Mutating a minibinder against a TlpA family disulfide reductase

The binder covers a surface of loops, short stretches of helix and strand residues on its target, a TlpA family protein disulfide reductase from Actinomycetota. It is a 72-residue minibinder that meets this surface mainly through two helices and the loop between them. All structures and outcomes here are computer predictions of binding, and none comes from an experiment.

Target sequence: MLKRSLILLFVLAACAGPAADAGDPSGAVRGDLPQISFEEFEAILTGLEKPAVVNVWASWCIPCRAEAPLLNAAFERYGDQVVFIGVDVQDTQAGAREFLDEFGLPFVHYFDPNRDIANKLGGFGVPNTFFFAPGGELINSHLGILDERTLALNIDELLNLSP

Starting binder sequence: GEFEVEMRLSSGKIYRFKVKEKKKNPKFKILKKQMKQYEENQDQVQEDPDFIENLEEPLKEFEVEEEESEEQ

A model of the two together, with the target as the first chain:
């Protein structure tokens, strides 16, 4: 009969085990936004068989918040034909997750705290949106708040370049 | 190609850029469009921290003349 062991174990169940699963391939545990190099980001774009829309944003960016519903609607409409990618700049992981919790945007977002990706795309400021043909050729960009017409025209152009 | 643009910051600082490509560079057209968009519609853009310093990377492939002044 083992005595005393049960009382001492009561506090240990609160350990930070869930955070250790941030790299789970199944994606069952939500963690921080992934952070990759520009070279890795460029390789992702180069490997795509679909066009891509890359949106550079930050949680503290008021006009980014204003356009987020439009991006969410565009993802719902075009997400089967166009790869959407977020790039979160000069931000905190907590701020970025709170932004995504509020607005949805259920596509991949990369953490870019020093603008290593965004600056090498050739852009500045937020929001900033880049339009890539299949295989990663940069076709166009838009600095500032998108409207529905501008976004649709750019996506239609990308789709006309797709096989 | 080459272009000139004036960028007025919320601080009241004004930057004037003259940008020229030595060789044809596909990034030049995109950068020109973005800087012209800022010049025309800056209230649609949130200035990031270190806004001008963050231009150094996109501009480094080009010949750049930069002038800084103060509004008023």
């Amino acid at each position: 009969m083992l005595k005393r062991s049960l009382i001492l174990l009561f506090v240990l169940a609160a350990c930070a085990g869930p955070a250790a699963d941030a790299g789970d391939p199944s994606g069952a545990v939500r963690g921080d936004l992934p952070q990759i190099s520009f070279e890795e980001f460029e390789a992702i774009l180069t490997g795509l068989e679909k066009p891509a829309v890359v949106n550079v944003w930050a949680s503290w960016c008021i006009p980014c918040r204003a356009e987020a519903p439009l991006l969410n609607a565009a993802f719902e409409r075009y997400g089967d034909q166009v790869v959407f990618i977020g790039v979160d700049v000069q931000d905190t992981q907590a701020g970025a997750r709170e932004f995504l919790d509020e607005f949805g945007l259920p596509f991949v977002h990369y953490f870019d705290p020093n603008r290593d990706i965004a600056n090498k795309l050739g852009g500045f400021g937020v929001p900033n949106t880049f339009f890539f043909a299949p295989g990663g050729e940069l076709i166009n960009s838009h600095l500032g708040i998108l409207d529905e017409r501008t976004l649709a025209l750019n996506i239609d152009e990308l789709l006309n370049l797709s096989p | 190609g080459e272009f000139e643009v004036e960028m007025r910051l919320s601080s009241g600082k004004i930057y004037r850029f003259k940008v020229k490509e030595k060789k044809k560079n596909p990034k030049f057209k995109i950068l020109k469009k973005q800087m012209k968009q800022y010049e025309e519609n800056q209230d649609q853009v949130q200035e990031d921290p270190d806004f001008i310093e963050n231009l150094e990377e996109p501009l480094k492939e080009f010949e750049v003349e930069e002038e800084e002044s103060e509004e008023q």

Each step mutates the best design so far and is compared with it. All mutations are in the binder.

The first step is Q46D, in the connecting loop. Gln46 lies against the target's Trp60, Cys61, Pro63 and Val126, and its backbone hydrogen-bonds to that of Val126. The variant is predicted to bind worse. Asp46 keeps the backbone bond and adds a hydrogen bond to the backbone of target Ile62, but no longer packs against Val126, and binder Asp48 loses its bond to target Gln90. A shorter, charged side chain probably suits this largely nonpolar spot less well.

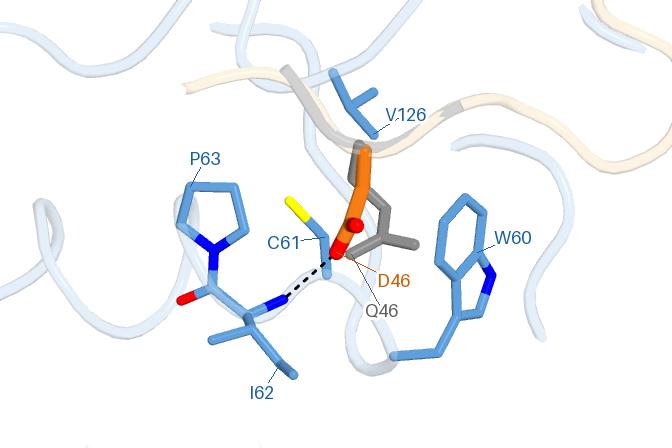
Q46D beside target Trp60, Cys61, Ile62, Pro63 and Val126, with the old side chain gray, the new one orange and target residues blue. These views use one predicted model apiece and draw its polar contacts as dashes; the text follows the consensus of the predictions, so the two can differ.

Next come V45T, Q46T, D48E and N54T together. In the loop, Val45 touches target Leu143, Gln46 sits as before, and Asp48 contacts Trp60, Gln90, Arg115 and the Gly125 backbone. Asn54, in the second helix, rests on target Arg115. Predicted affinity falls sharply. Glu48 forms a salt bridge with Arg115 but drops the hydrogen bond to Gln90, Thr46 stops packing on Val126, and binder Pro49 and Phe51 lose some packing. The loop may fit less closely, though no single mutation can be blamed.

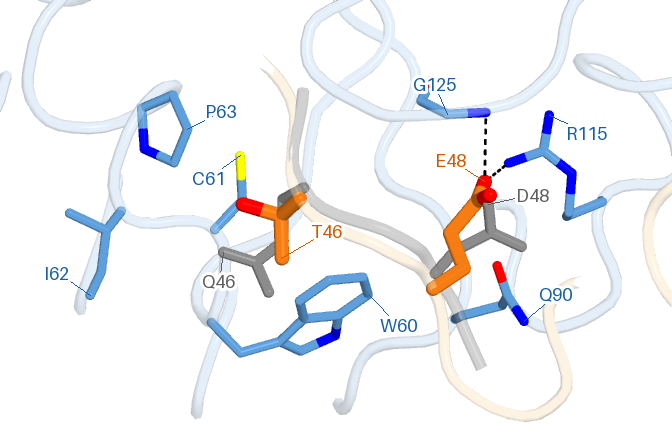
D48E and Q46T with target Trp60, Pro63, Gln90, Arg115 and Gly125.

The third step combines Q34K, E47T, N54Q and E57R. Gln34, in the first helix, packs on target Gly123, Phe124 and Phe130 and hydrogen-bonds to Asn128 and Ser141. Glu47 grazes target Trp60, Asn54 meets Arg115, and Glu57 lies against Asn119 and Lys120. The calculation strongly disfavors the set. Lys34 contacts only target Gly122, and the other new residues hardly reach the target. Lost hydrogen bonds and an arginine placed near target Lys120 are both plausible costs.

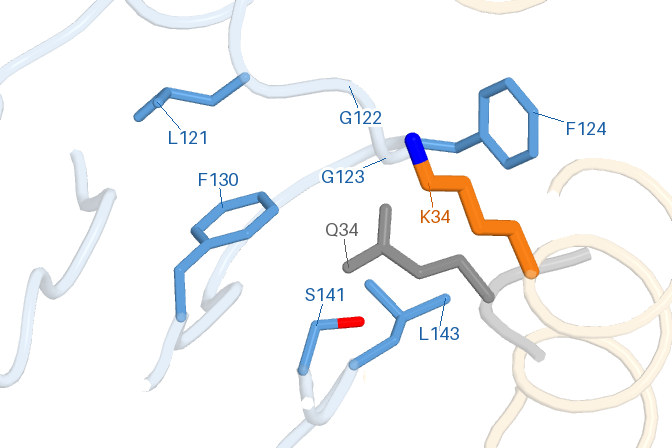
Q34K with target Gly122, Gly123, Phe124, Phe130 and Ser141.

Y38F removes the hydroxyl from a first-helix tyrosine that packs on target Phe124 and Leu143. This design is predicted to bind better and becomes the best design so far. Phe38 keeps the same partners, while binder Asn54 gains a hydrogen bond to target Asn119 and binder Asp48 loses its bond to Gln90. The hydroxyl had no hydrogen bond to the target, so a plain ring likely suits these hydrophobic neighbors better.

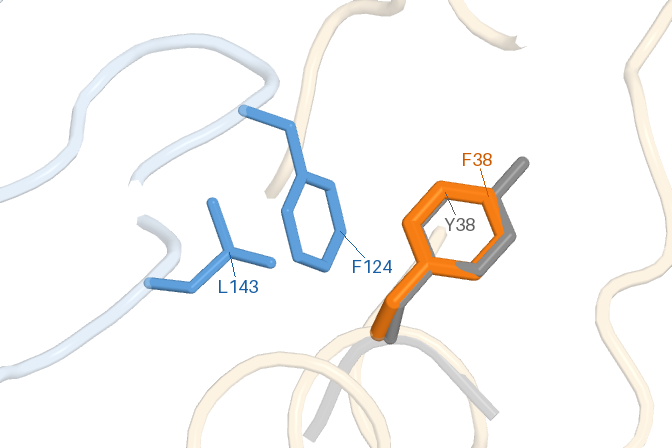
Y38F with target Phe124 and Leu143.

With Phe38 in place, N41I changes a first-helix residue that only brushes target Leu143. The mutation is predicted to be very harmful, and the model cannot place the binder with confidence. So faint a contact does not explain this; Asn41 may matter to the binder's own shape.

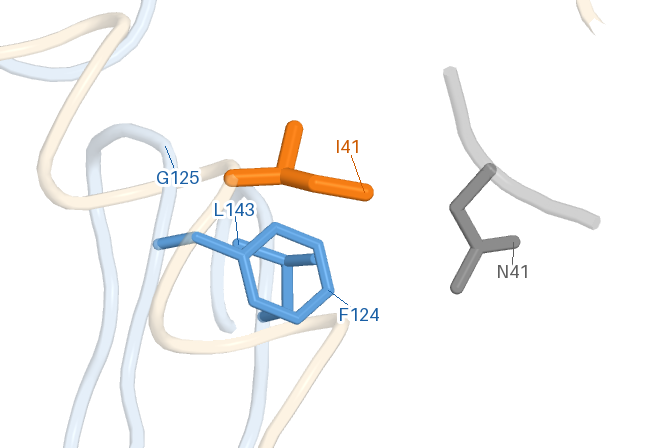
N41I, laid onto the earlier design's pose, with target Phe124, Gly125 and Leu143.

L55Y puts a tyrosine in the second helix, where Leu55 packs on target Phe124. The variant is predicted to bind far worse. No reliable pose emerges, so its contacts are unknown, but the site may need leucine's particular shape.

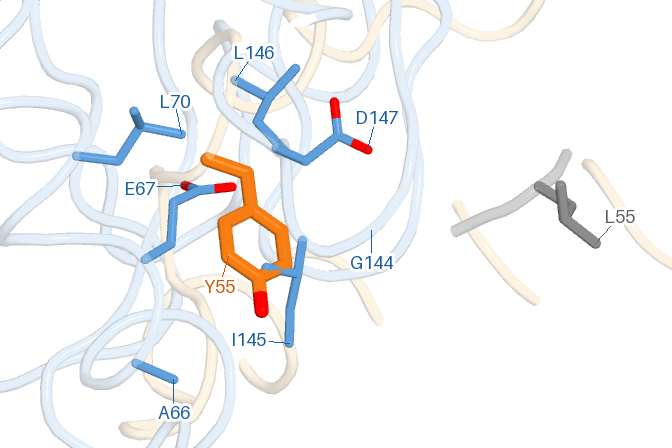
L55Y, laid onto the earlier design's pose, with target Ala66, Glu67, Leu70 and Gly144 to Asp147.

In the same helix, F51R replaces a ring that lies on target Phe124 and Gly125. Predicted affinity drops steeply. The binder adopts a different pose, with Arg51 against target Leu143. A flexible, charged side chain is probably a poor substitute for a flat hydrophobic one here.

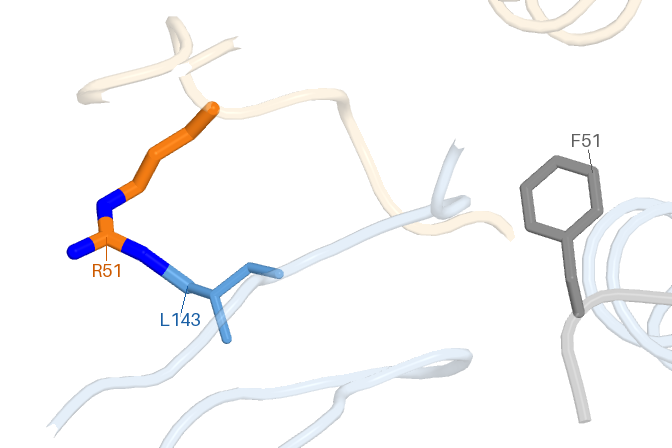
F51R with target Leu143, the old binder laid onto the new pose.

L55V returns to the leucine on target Phe124, this time with a smaller hydrophobic residue. It is heavily disfavored by the calculation, and the pose is uncertain. Hydrophobicity alone seems insufficient: valine has less reach and is less at home in a helix.

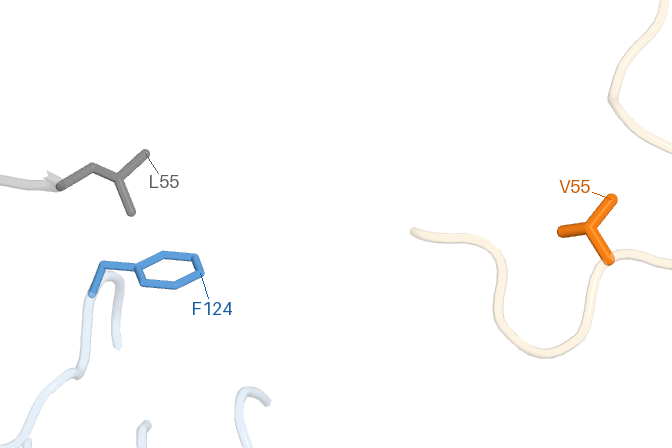
L55V, laid onto the earlier design's pose, with target Phe124.

L55E offers target Phe124 a carboxylate in place of the same leucine. The prediction is for much weaker binding, again without a dependable pose. Larger, smaller and charged replacements all fare badly, which suggests that both shape and nonpolar character count.

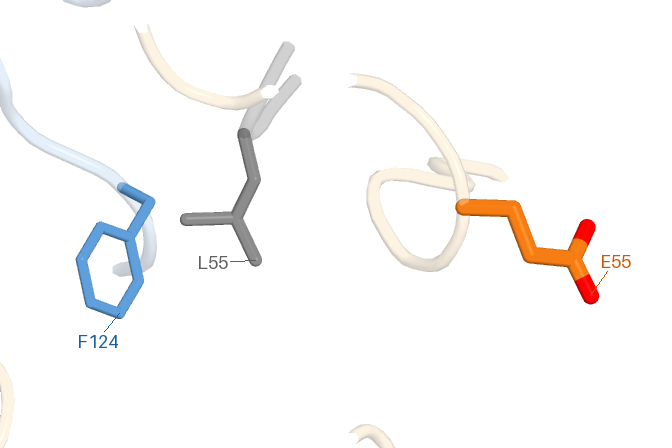
L55E, laid onto the earlier design's pose, with target Phe124.

The tenth step is Q46E. In the best design so far, Gln46 hydrogen-bonds to the backbone of target Trp60 and Ile62, besides packing on Trp60, Cys61 and Pro63. Predicted affinity falls. Glu46 retains the packing and the backbone pairing with Val126 but loses the bonds to Trp60 and Ile62. Glutamate is nearly the same shape as glutamine, so the likely cause is trading a neutral amide, which can both donate and accept hydrogen bonds, for a charged acceptor.

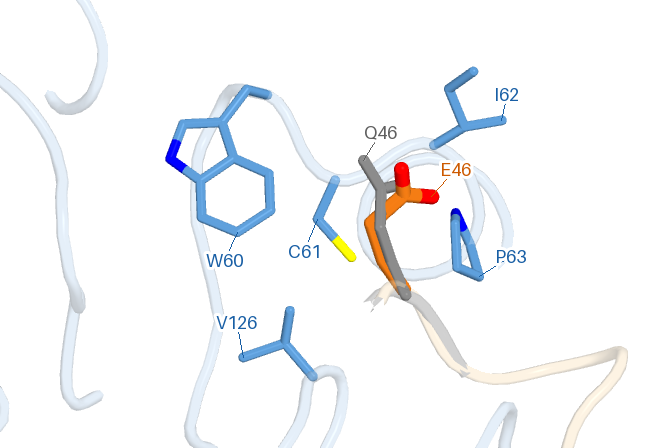
Q46E with target Trp60, Cys61, Ile62, Pro63 and Val126.

Q37R, V45I, Q46M and L55K then enter as a group. Gln37, in the first helix, packs on target His142 and Leu143 and hydrogen-bonds to the Leu143 backbone. Val45 touches target Gly125 and Leu143, Gln46 holds the Trp60 region, and Leu55 meets Phe124. The group is predicted to be severely harmful and yields no trustworthy pose. Losing Leu55 could be enough, judging by its single mutations, but the effects are not separated.

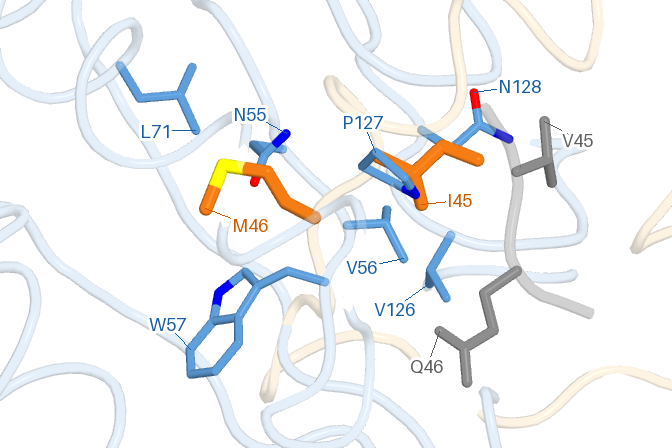
Q46M and V45I, laid onto the earlier design's pose, with target Val56, Trp57, Val126, Pro127 and Asn128.

Q37F, on its own, swaps the glutamine beside target His142 and Leu143 for an aromatic ring. This variant is predicted to bind much worse, and its placement is unresolved. Phenylalanine cannot make the side-chain hydrogen bond to the Leu143 backbone, and its bulk may also be hard to accommodate.

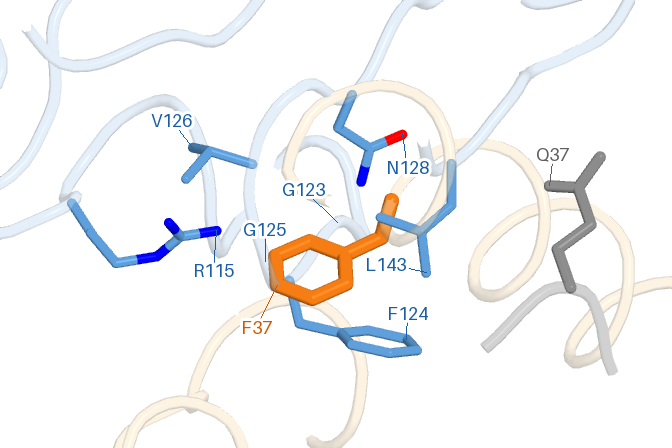
Q37F, laid onto the earlier design's pose, with target Phe124, Gly125, Asn128 and Leu143.

The next set is Q44Y, E47L, D48S and P49V. Gln44, ending the first helix, packs on target Gly144 and Ile145 and pairs with the Ile145 backbone. Glu47 skims target Trp60, Asp48 has a salt bridge to Arg115 and a hydrogen bond to the Gly125 backbone, and Pro49 contacts Trp60 and Gln90. The calculation disfavors this set by a wide margin and finds no convincing pose. Removing both a charge pair and a rigid proline may unsettle the loop, though individual effects are unknown.

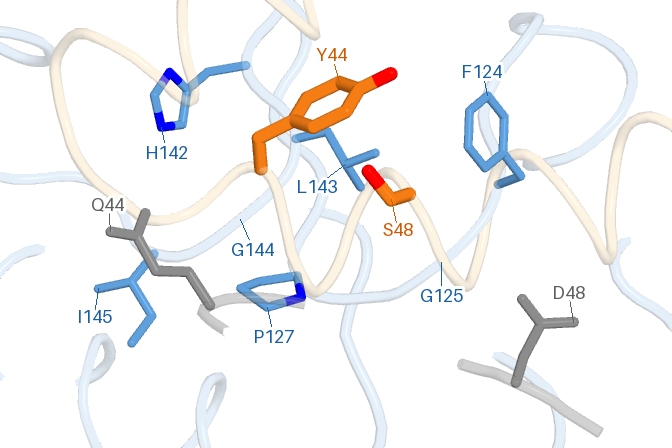
Q44Y and D48S, laid onto the earlier design's pose, with target Phe124, Gly125, Leu143, Gly144 and Ile145.

I30L, L31I, E56K and P58V alter both helices. Ile30 packs on target Leu138, Leu31 just reaches Gly122, Glu56 has no lasting target contact, and Pro58 rests on Gly122. Predicted affinity rises, and all four mutations are carried forward. Leu30 now contacts target Gly122, Phe130 and Leu138, Ile31 settles on Gly122, and Val58 meets Asn119 and Gly122, while Lys56 stays clear of the target. Binder Lys27 gains a hydrogen bond to the target's Lys120 backbone, and Asp48 regains its bond to Gln90. Fuller packing around Gly122 may explain the gain, but the credit belongs to the set.

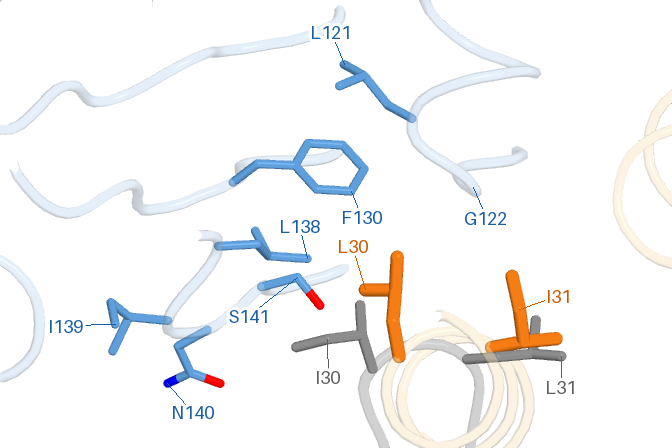
I30L and L31I with target Gly122, Phe130, Leu138 and Ser141.

On this new background, Q46V replaces the glutamine that hydrogen-bonds to the backbone of target Trp60 and Ile62. The design is predicted to bind worse. Val46 preserves the packing and the Val126 backbone pairing, but its side chain cannot hydrogen-bond. Together with the aspartate and glutamate results, this points to a preference for a neutral polar side chain of glutamine's length.

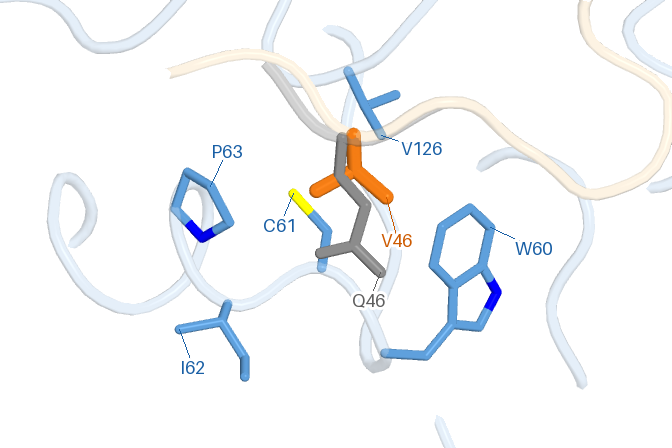
Q46V with target Trp60, Cys61, Ile62, Pro63 and Val126.

The sixteenth step joins S10P, L30F, I31K and V45F. Ser10 sits in a loop without steady target contact. Leu30 packs on target Gly122, Phe130 and Leu138, Ile31 on Gly122, and Val45 on Gly125 and Leu143. A large loss of affinity is predicted. Phe30 contacts target Leu138 and Asn140, Lys31 scarcely meets Gly122, and Phe45 gives up Leu143. Binder Lys27 loses its bond to target Lys120, and Gln34 loses Phe124 and Asn128. The first helix appears less well seated, for reasons not traceable to one mutation.

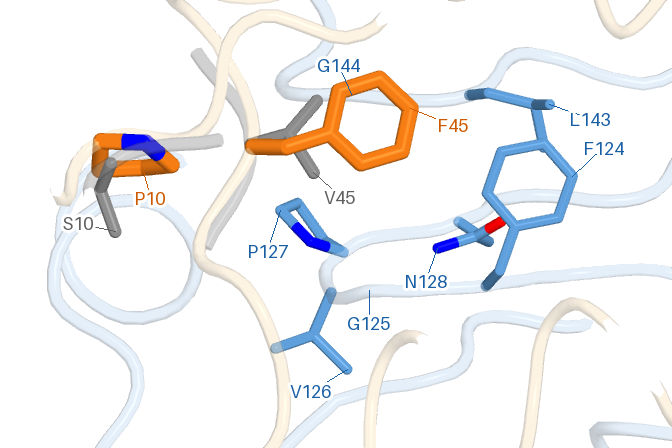
V45F and S10P with target Phe124, Gly125, Val126 and Leu143.

Q34N shortens the amide side chain that packs on target Phe124 and hydrogen-bonds to Asn128 and Ser141. The calculation favors it, and it joins the best design so far. Asn34 keeps Phe124 and the Ser141 bond, loses the Asn128 bond and adds packing on Leu143. Binder Leu30 shifts from target Gly122 and Phe130 toward Asn140 and Ser141, and binder Lys33 bonds to the Ser141 backbone. The shorter side chain may let the helix sit closer to this strand.

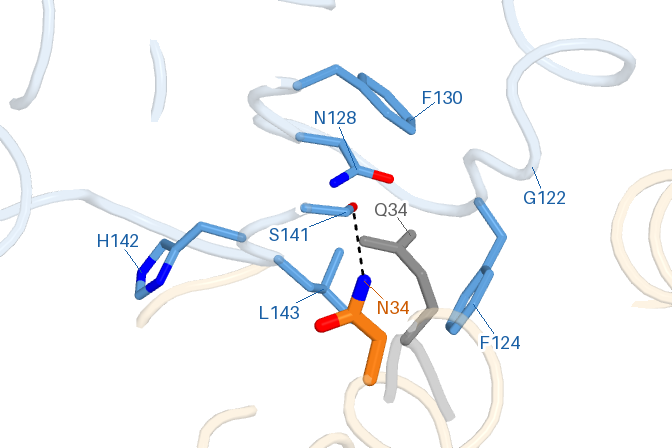
Q34N with target Phe124, Asn128, Ser141 and Leu143.

N54P places proline in the second helix, where Asn54 packs on target Arg115 and hydrogen-bonds to Asn119. It is predicted to be highly harmful. Pro54 still touches Arg115, but the Asn119 bond disappears, as does the bond from binder Asp48 to target Gln90. Proline has neither a polar side chain nor a backbone NH, so it may cost helix stability as well as a contact.

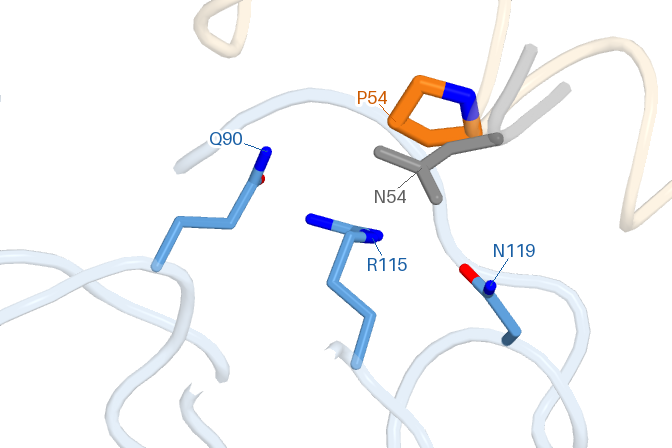
N54P with target Gln90, Arg115 and Asn119.

L30F is now tested alone, at a leucine that packs on target Leu138, Asn140 and Ser141. Predicted affinity is essentially unchanged, and Leu30 stays. Phe30 lies against Leu138, Ile139 and Asn140, and binder Gln37, Phe38 and Gln44 pick up contacts with target Leu143 or Gly144. The site seems to have room for either side chain, which makes L30F a less likely cause of the loss in step sixteen, although the background differs.

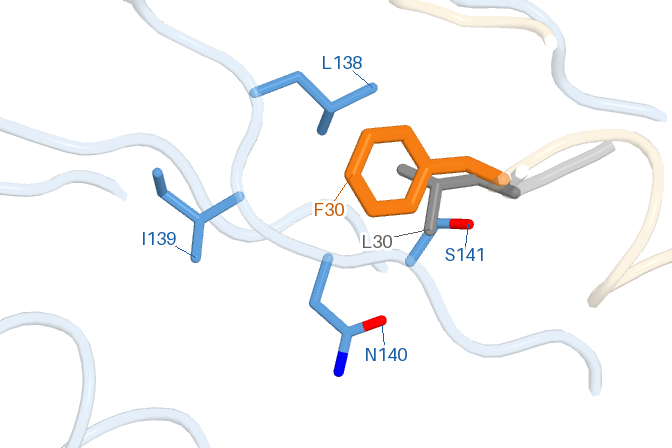
L30F with target Leu138, Ile139, Asn140 and Ser141.

The best design overall comes from step seventeen and carries I30L, L31I, Q34N, Y38F, E56K and P58V. It is predicted to bind far better than the starting design, with a confidently modelled interface.

Final binder sequence: GEFEVEMRLSSGKIYRFKVKEKKKNPKFKLIKKNMKQFEENQDQVQEDPDFIENLKEVLKEFEVEEEESEEQ

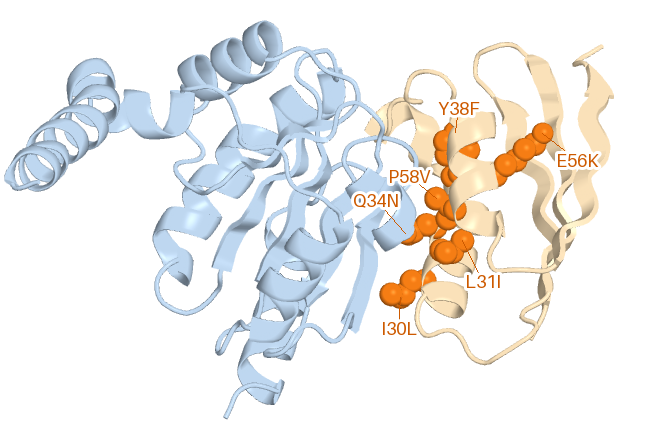
The final complex, with the target pale blue, the binder pale orange and side chains that differ from the start as orange spheres.

The predictions favor a binder that surrounds target Phe124 with well-fitted nonpolar side chains: Phe51 and Leu55, accompanied by Met35. Phenylalanine is preferred to tyrosine at binder position 38, although it has no steady target contact in the final model. Along the target strand, they favor a short amide at position 34 to bond with Ser141, and accept leucine or phenylalanine at position 30. Ile31 and Val58 cover target Gly122, but are supported only as part of a group.

The polar contacts favor glutamine at binder position 46, bonding to the backbone of target Trp60 and Ile62. The best design also keeps Asp48 against target Arg115, Asn54 bonded to Asn119, and backbone pairings from binder positions 44 and 46 to target Ile145 and Val126. The calculation argues against an acid or valine at 46, arginine at 51, any tested replacement of Leu55, proline at 54, and the hydrophobic swaps Q37F and N41I.